# Nanobody swaps against the exodeoxyribonuclease 7 small subunit

The target was the exodeoxyribonuclease 7 small subunit from Succinivibrionaceae.

Target sequence: MSDNKMHSLEERFAQLQEIISKLEQGNLSLDESIEAYTAGMKLAASCRSTLDEMQAKVQAAREQAQVVTATNAPSGTNQ

Starting nanobody, numbered sequentially along the chain: QVQLQESGGGLVQPGGSLRLSCAASGTTFSLYTVGWYRQAPGKERELVASIKSSGRLKYAESVEGRFTISRDNVKNTLYLQMNSLKPEDTAMYYCRDRLGDSWGQGTQVTVSS

Backbone model:
């Protein structure tokens, strides 16, 4: 995978874990708790969207590799 | 609505110093890992420095010892003190909380004799 998208996903996941830790400490005001929870939900959705994109790219690459293999595999001839 | 405003850039000679500021509204910096990024023309954006909600700091190897990140939680403002500037530090500098894909306009730092 491109290191830019993989680094961004890892960073967002780490940020999500940090938000969860802040919420678990139980020291946030109501407004801070709502902000942190909302940010966590948005971040989780962003991570899922990126994972879906990566799965689609992997599937497309597998399909392209299968096409190349089929076109390059001559019917019983060898050069 | 999150708004980030970077300032403090400029033109400076090698060995000079600048202090960047990033004021934020619509987000609370102390809840998240936040940081400074930079992008030179024709290059990818790279992390320069970050500070976790816990206060733990991280610096890119190329700036360690020269740059200092800090956060003022009362003003909800992030700072980058840049000392001993080199021409390779020339870039557009952005602050970012790590939640979104949004970037501010950035502040230009140019190190040239």
């Amino acid at each position: 995978m491109s290191d830019n998208k993989m680094h961004s996903l890892e960073e967002r996941f780490a940020q999500l874990q940090e938000i969860i830790s802040k919420l678990e400490q139980g020291n946030l005001s109501l407004d801070e708790s709502i902000e942190a929870y909302t940010a966590g939900m948005k971040l989780a959705a962003s991570c899922r969207s990126t994972l879906d994109e990566m799965q689609a790219k992997v599937q497309a690459a597998r399909e392209q590799a299968q096409v190349v293999t089929a076109t390059n595999a001559p019917s019983g001839t060898n050069q | 609505q999150v708004q980030l405003q970077e300032s403090g850039g400029g033109l400076v000679q090698p060995g000079g110093s600048l202090r960047l500021s990033c004021a934020a509204s619509g987000t609370t910096f102390s809840l998240y890992t936040v940081g400074w990024y930079r992008q030179a023309p024709g290059k990818e954006r790279e992390l320069v420095a970050s500070i976790k909600s816990s206060g733990r700091l991280k610096y890119a190897e190329s700036v360690e010892g020269r740059f200092t990140i800090s956060r003022d939680n009362v003003k909800n403002t992030l700072y980058l003190q840049m000392n001993s500037l080199k021409p390779e530090d020339t870039a557009m500098y952005y602050c970012r909380d790590r939640l979104g894909d949004s970037w501010g306009q950035g502040t230009q730092v140019t190190v040239s004799s």

All structures and binding outcomes here were computed, and none was measured.

## Candidate 1

Thr27Arg, Thr33Leu, Ser53His and Arg98Ile together were predicted to bind far worse than the starting nanobody, which remained the current lead. No reliable complex emerged. The swaps removed both hydroxyls that hydrogen-bonded to target Glu18, at binder positions 33 and 53, and Arg98's salt bridge to target Glu11, possibly too much polar anchoring to lose at once.

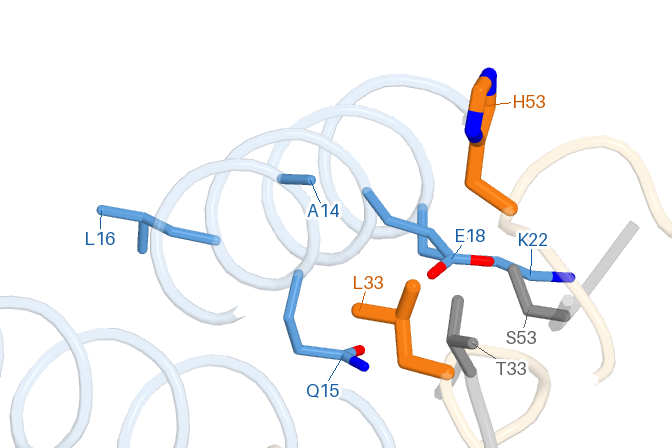
Ser53His and Thr33Leu overlaid on the earlier pose, with old side chains gray, new ones orange and target residues, including Gln15, Glu18 and Lys22, blue. Dashes in these pictures mark polar contacts in a single prediction; some don't hold up in repeat predictions, and the text doesn't count them.

## Candidate 2

Combining Thr28Tyr, Tyr32Phe, Arg98Ser and Leu99Phe gave a much poorer predicted binder, with no convincing placement. Binder Thr28 and Tyr32 had both hydrogen-bonded to target Glu35. Phenylalanine kept the ring at 32 but lacked its hydroxyl, one plausible cost among several.

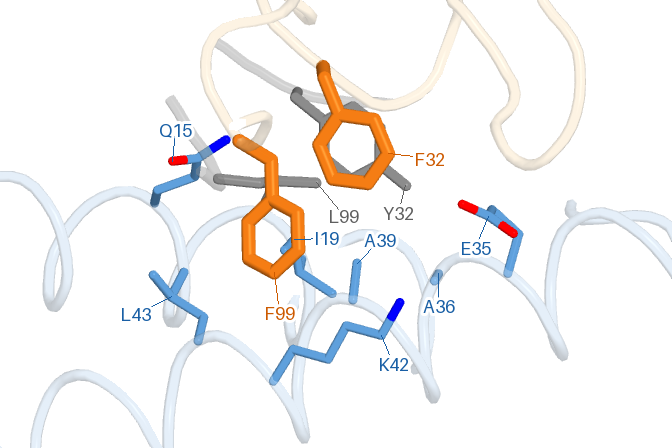
Tyr32Phe and Leu99Phe with target Ile19, Glu35, Ala39 and Leu43.

## Candidate 3

Arg98Phe alone was predicted to bind better, and it became the current lead. In the binder's CDR3 loop, arginine had formed a salt bridge with target Glu11. Phenylalanine instead lay against target His7, Glu11, Arg12, Gln15 and Leu43, with a backbone hydrogen bond to His7. The broader packing apparently outweighed losing both the salt bridge and binder Thr33's backbone hydrogen bond to target Glu18.

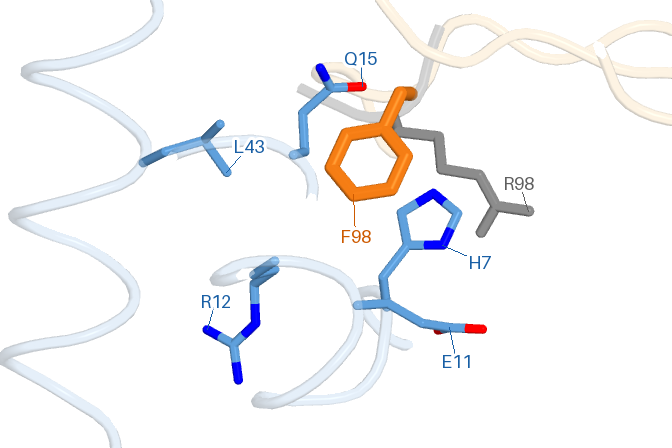
Arg98Phe with target His7, Glu11, Arg12, Gln15 and Leu43.

## Candidate 4

Thr28Asn, Leu31Tyr, Tyr32Lys and Leu99Tyr were expected to hurt badly, and left the binding mode unresolved. Binder Tyr32 had rested against target Gln15, Ile19 and Ala39, a partly nonpolar patch that probably suited a ring better than a charged lysine.

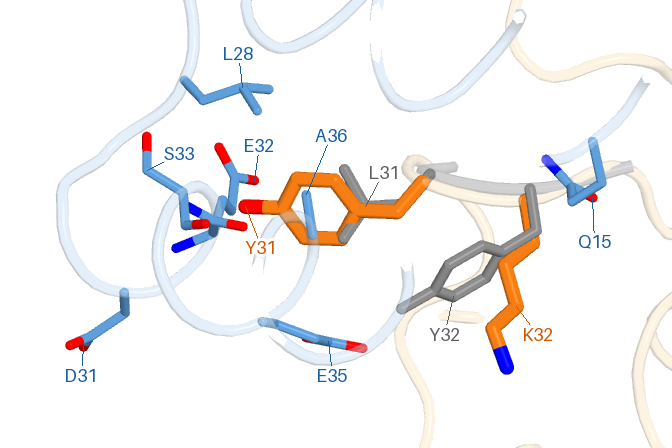
Leu31Tyr and Tyr32Lys on the earlier pose, with target Gln15, Leu28 and Glu35.

## Candidate 5

With Leu31Pro and Phe98Ala, the nanobody was predicted to bind far worse and could not be placed reliably. Binder Leu31 had covered target Leu28, Glu35 and Ala36. Proline may have distorted the CDR1 loop there, while alanine removed the ring at 98.

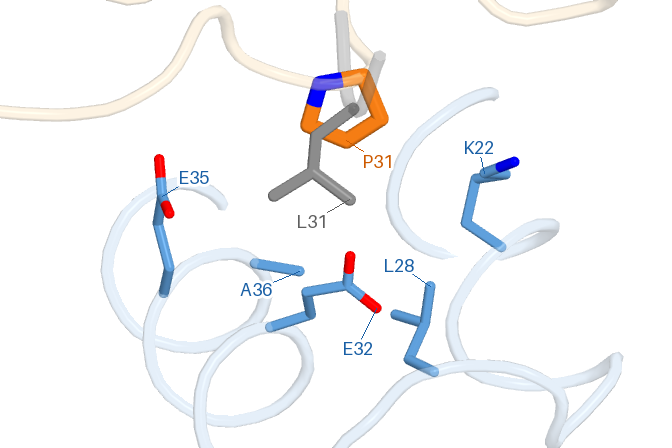
Leu31Pro on the earlier pose, with target Leu28, Glu35 and Ala36.

## Candidate 6

A much poorer predicted binder came from Leu31Ser, Thr33Val, Leu99Val and Asp101Asn, with no dependable structure. Shortening both binder leucines may have thinned the packing on target Leu28, Ala39 and Leu43. Valine also lacked Thr33's hydroxyl for target Glu18.

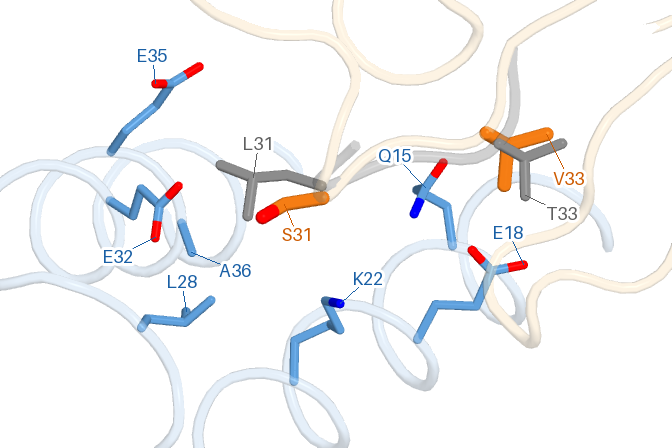
Leu31Ser and Thr33Val on the earlier pose, with target Gln15, Glu18 and Leu28.

## Candidate 7

Arg96Gly, Phe98Leu, Leu99Ile and Asp101Lys, all in CDR3, were expected to hurt greatly. Gly96 lost arginine's contact with target His7, and Leu98 kept only target Gln15 among the ring's partners. Ile99 retained target Leu43 but traded Ala39 for Gln15, while position 101 still made no lasting contact. Reduced packing seemed the likeliest cause.

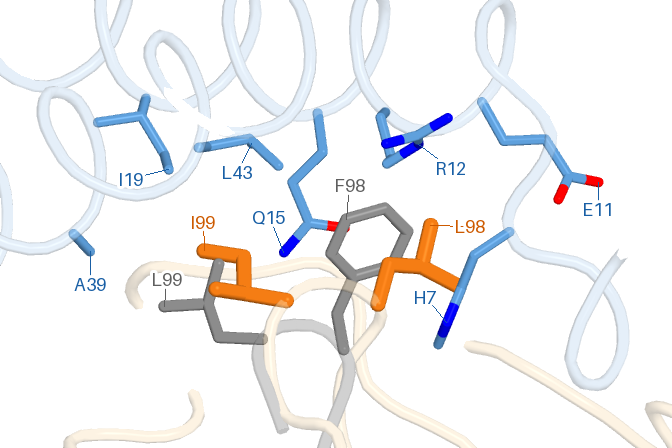
Phe98Leu and Leu99Ile with target His7, Gln15, Ala39 and Leu43.

## Candidate 8

The candidate carrying Thr28Asp, Ser30Gly, Arg96Met and Phe98Ala was predicted to bind far worse, and its docking was uncertain. Besides losing the ring at 98, it put a negative charge where binder Thr28 had bonded to target Glu35, which could have caused repulsion.

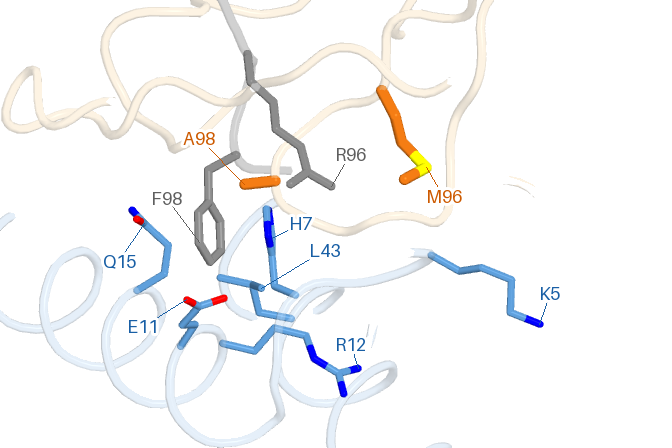
Phe98Ala and Arg96Met with target His7, Glu11 and Arg12.

## Candidate 9

Thr28Ala with Asp101Val made a far poorer predicted binder, without a credible complex. Alanine could not replace binder Thr28's side-chain hydrogen bond to target Glu35. Binder Asp101 had no stable target partner, which pointed toward position 28, although valine might have altered CDR3's shape.

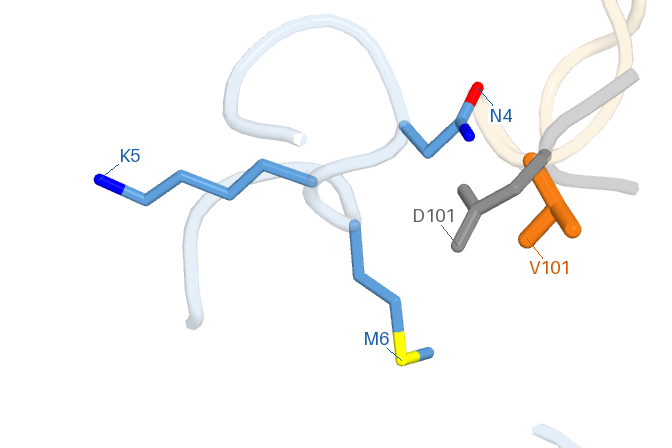
Asp101Val on the earlier pose, with target Asn4, Lys5 and Met6.

## Candidate 10

Leu31Tyr and Phe98Tyr were expected to hurt severely, and no clear binding mode appeared. Tyrosine may have been too bulky beside target Leu28, or its hydroxyl may have fitted poorly where binder Phe98 had packed. The pairing left both explanations open.

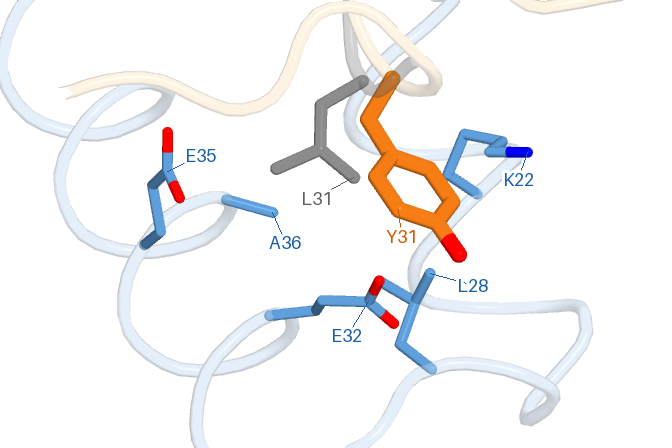
Leu31Tyr on the earlier pose, with target Leu28, Glu32 and Glu35.

## Candidate 11

Leu31Thr, Tyr32Ile, Leu99Glu and Asp101Val yielded a design predicted to bind much worse, with no trustworthy placement. It gave up binder Tyr32's hydrogen bond to target Glu35 and put a charge where binder Leu99 had met the target's nonpolar Ala39 and Leu43, both plausible penalties.

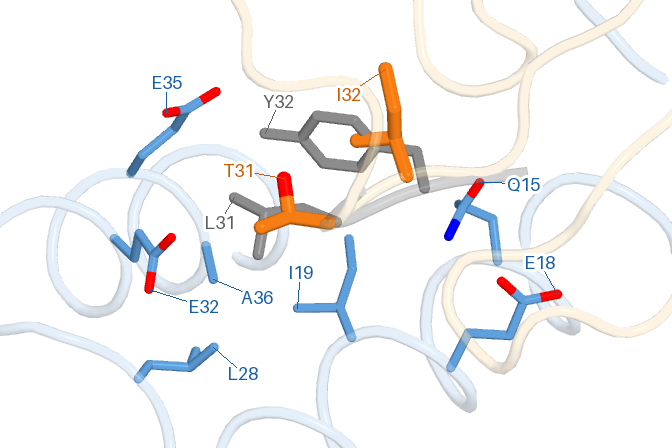
Tyr32Ile and Leu31Thr on the earlier pose, with target Ile19, Leu28 and Glu35.

## Candidate 12

Ser30Ile, Tyr32Arg, Phe98Tyr and Asp101Asn produced a much poorer predicted binder whose orientation stayed unclear. Binder Ser30 had only grazed target Lys22, and Asp101 had no steady partner, so changing the two well-packed aromatics was the more probable cause.

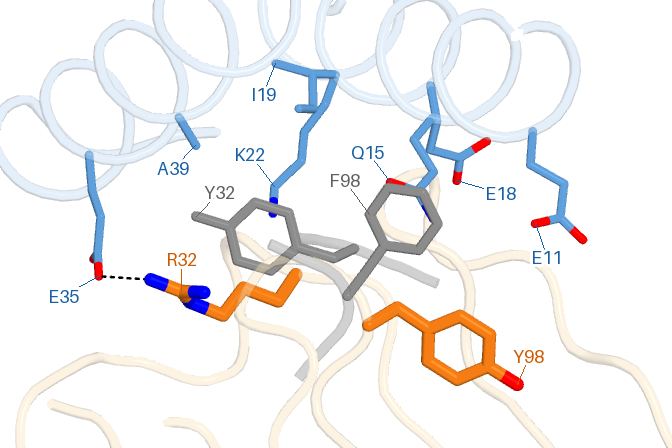
Tyr32Arg and Phe98Tyr with target Glu11, Gln15, Ile19 and Glu35.

## Candidate 13

Together, Tyr32Ile, Ser53Gly, Arg96Ala and Phe98Lys were expected to hurt heavily. Both rings went, along with binder Ser53's hydroxyl bond to target Glu18 and Arg96's contact with target His7. Without a reliable complex, no single loss could be blamed.

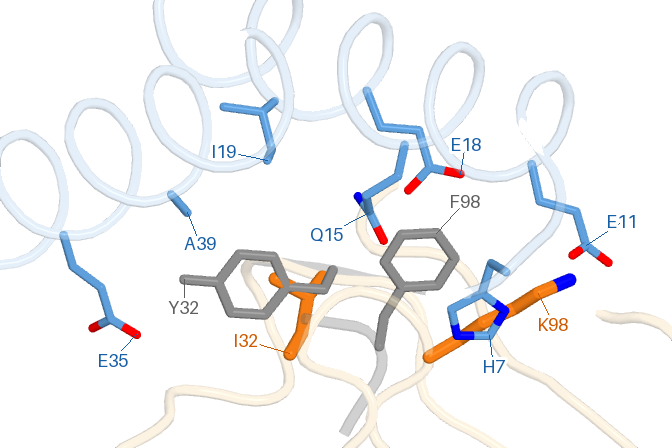
Tyr32Ile and Phe98Lys on the earlier pose, with target Glu11, Gln15 and Glu35.

## Candidate 14

Lys52Arg plus Phe98Leu was predicted to bind worse than the current lead. In CDR2, Lys52 had packed against target Glu18, which arginine only brushed. Leu98 reached only target His7, again suggesting that leucine could not cover the surface the ring had spanned.

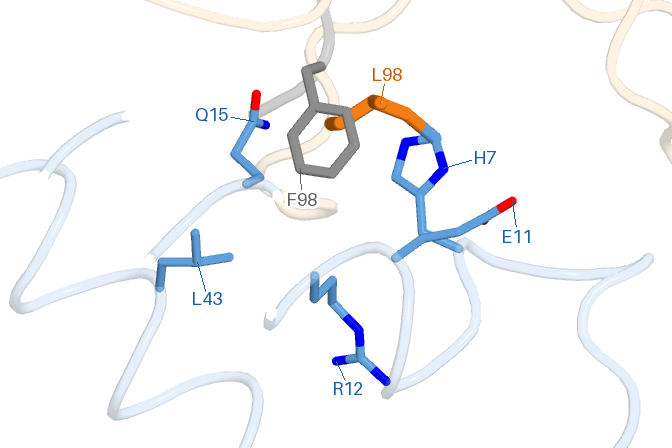
Phe98Leu with target His7, Glu11, Arg12 and Gln15.

## Candidate 15

Thr33Ile and Leu99Ser gave a better predicted binder, and both joined Phe98 in the current lead. Ile33 gave up threonine's hydrogen bond to target Glu18 but packed along the helix at Ala14, Gln15 and Glu18, keeping the backbone bond to Gln15. Ser99 touched target Leu43 but no longer Ala39.

The nanobody also shifted: its framework Tyr37 gained packing and a hydrogen bond with target Glu11, and its Ser53 packed against target Glu18. Neither Thr33's hydroxyl nor Leu99's bulk was therefore essential, though the gain could not be assigned to either swap.

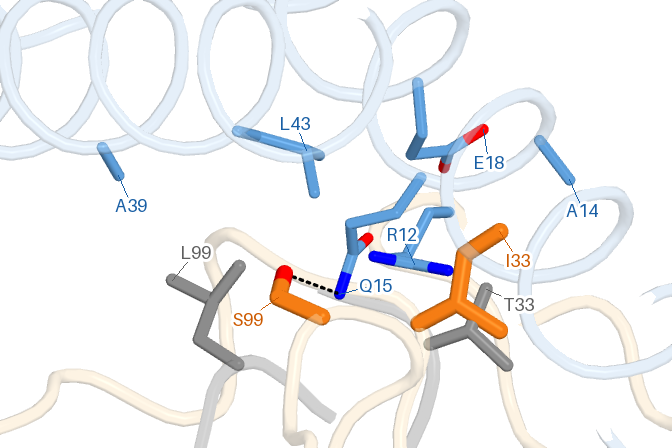
Thr33Ile and Leu99Ser with target Ala14, Gln15, Glu18 and Leu43.

## Candidate 16

Leu31Ala, Tyr32Arg, Lys52Asn and Ser53Gly were expected to hurt substantially, and no convincing complex formed. The swaps probably weakened two areas at once: CDR1's packing on target Ile19, Leu28 and Ala39, and CDR2's hold on target Glu18.

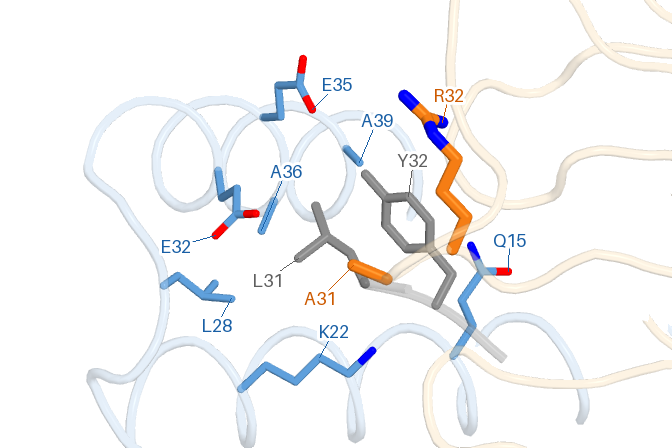
Tyr32Arg and Leu31Ala with target Leu28, Glu35 and Ala39.

## Candidate 17

Thr27Ser, Thr28Arg, Phe29Leu and Asp101Ser were expected to help, and all four entered the current lead. Arg28 kept the backbone hydrogen bond to target Glu35, formed a salt bridge with it, and packed against both it and target Glu32. Ser27 still only skimmed target Glu35, and position 29 made no lasting contact before or after.

The binder lost a salt bridge that Asp101 had by then formed with target Arg12, plus Ser99's packing on target Leu43. Arginine's fit to the acidic patch was the likeliest benefit, but it was never tested alone.

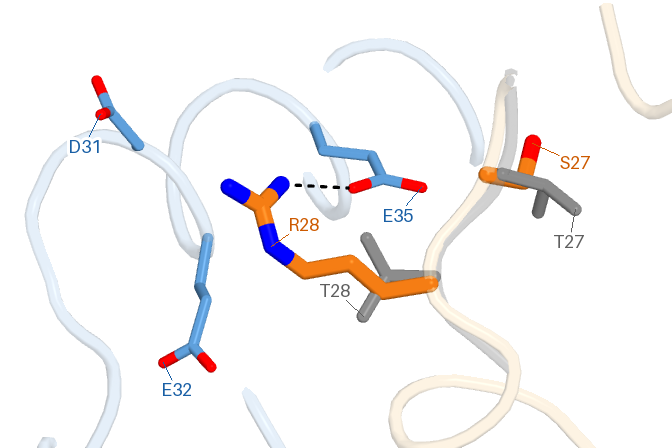
Thr28Arg and Thr27Ser with target Asp31, Glu32 and Glu35.

## Candidate 18

Ile33His with Asp97Gln was predicted to bind far worse. His33 kept the backbone bond to target Gln15 but lost isoleucine's packing, while position 97 still only grazed Gln15. Binder Tyr37 lost packing on target Glu11, and binder Ser53 and Ser54 lost packing and a backbone bond, respectively, with target Glu18. New contacts, including a salt bridge from binder Arg96 to target Glu11, apparently could not compensate.

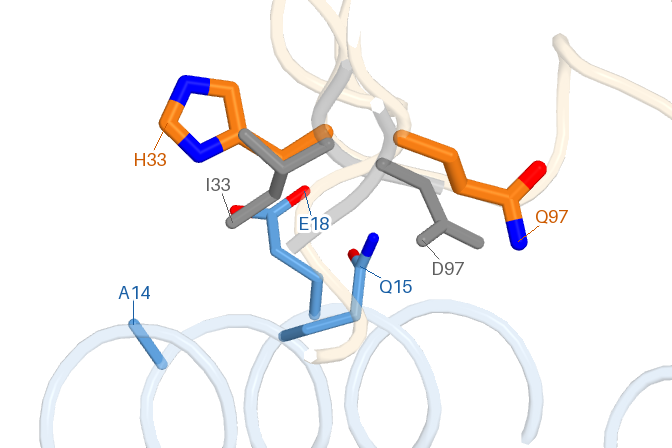
Ile33His and Asp97Gln with target Ala14, Gln15 and Glu18.

## Candidate 19

Arg28Ser, Tyr32Lys, Phe98Thr and Ser99Ala made a much poorer predicted binder, with no dependable docking. The swaps removed the salt bridge to target Glu35, two packing rings and the serine that now hydrogen-bonded to target Gln15. Any of these could have mattered.

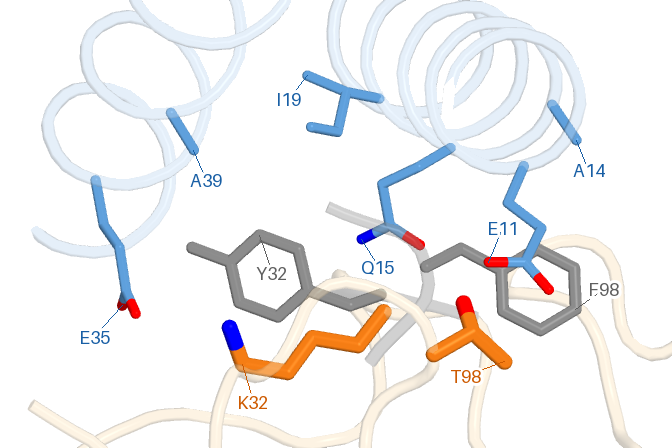
Tyr32Lys and Phe98Thr with target Glu11, Gln15, Ile19 and Glu35.

## What the predictions favored

The best design was candidate 17, predicted to bind far better than the start. It carried Thr27Ser, Thr28Arg, Phe29Leu, Thr33Ile, Arg98Phe, Leu99Ser and Asp101Ser.

Final sequence: QVQLQESGGGLVQPGGSLRLSCAASGSRLSLYIVGWYRQAPGKERELVASIKSSGRLKYAESVEGRFTISRDNVKNTLYLQMNSLKPEDTAMYYCRDFSGSSWGQGTQVTVSS

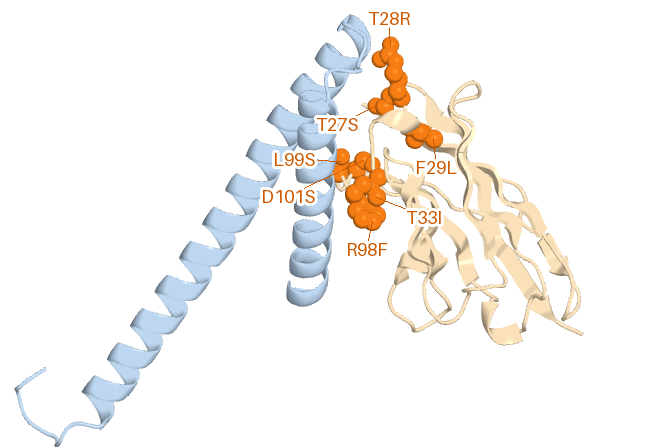
The final complex, with the target pale blue, the binder pale orange and side chains differing from the start as orange spheres.

The predictions favored nonpolar and aromatic packing, even against the target's polar residues. Binder Phe98 covered target Glu11 and Gln15, Ile33 covered target Ala14, Gln15 and Glu18, and Leu31 met target Leu28. Binder Tyr32 supplied a ring for target Ile19 and Ala39 and a hydroxyl for Glu35.

The target's glutamates were best served by positive charges or hydrogen-bond donors from the binder: Arg28 for Glu35, Tyr37 for Glu11, and Lys52, Ser53 and the Ser54 backbone for Glu18. A small serine sufficed at binder position 99.

The predictions argued against replacing binder Leu31, Tyr32, Ser53 or Phe98, even conservatively, and against aspartate at 28 or histidine at 33. Those warnings all came from combined swaps, so each was an inference about the individual position.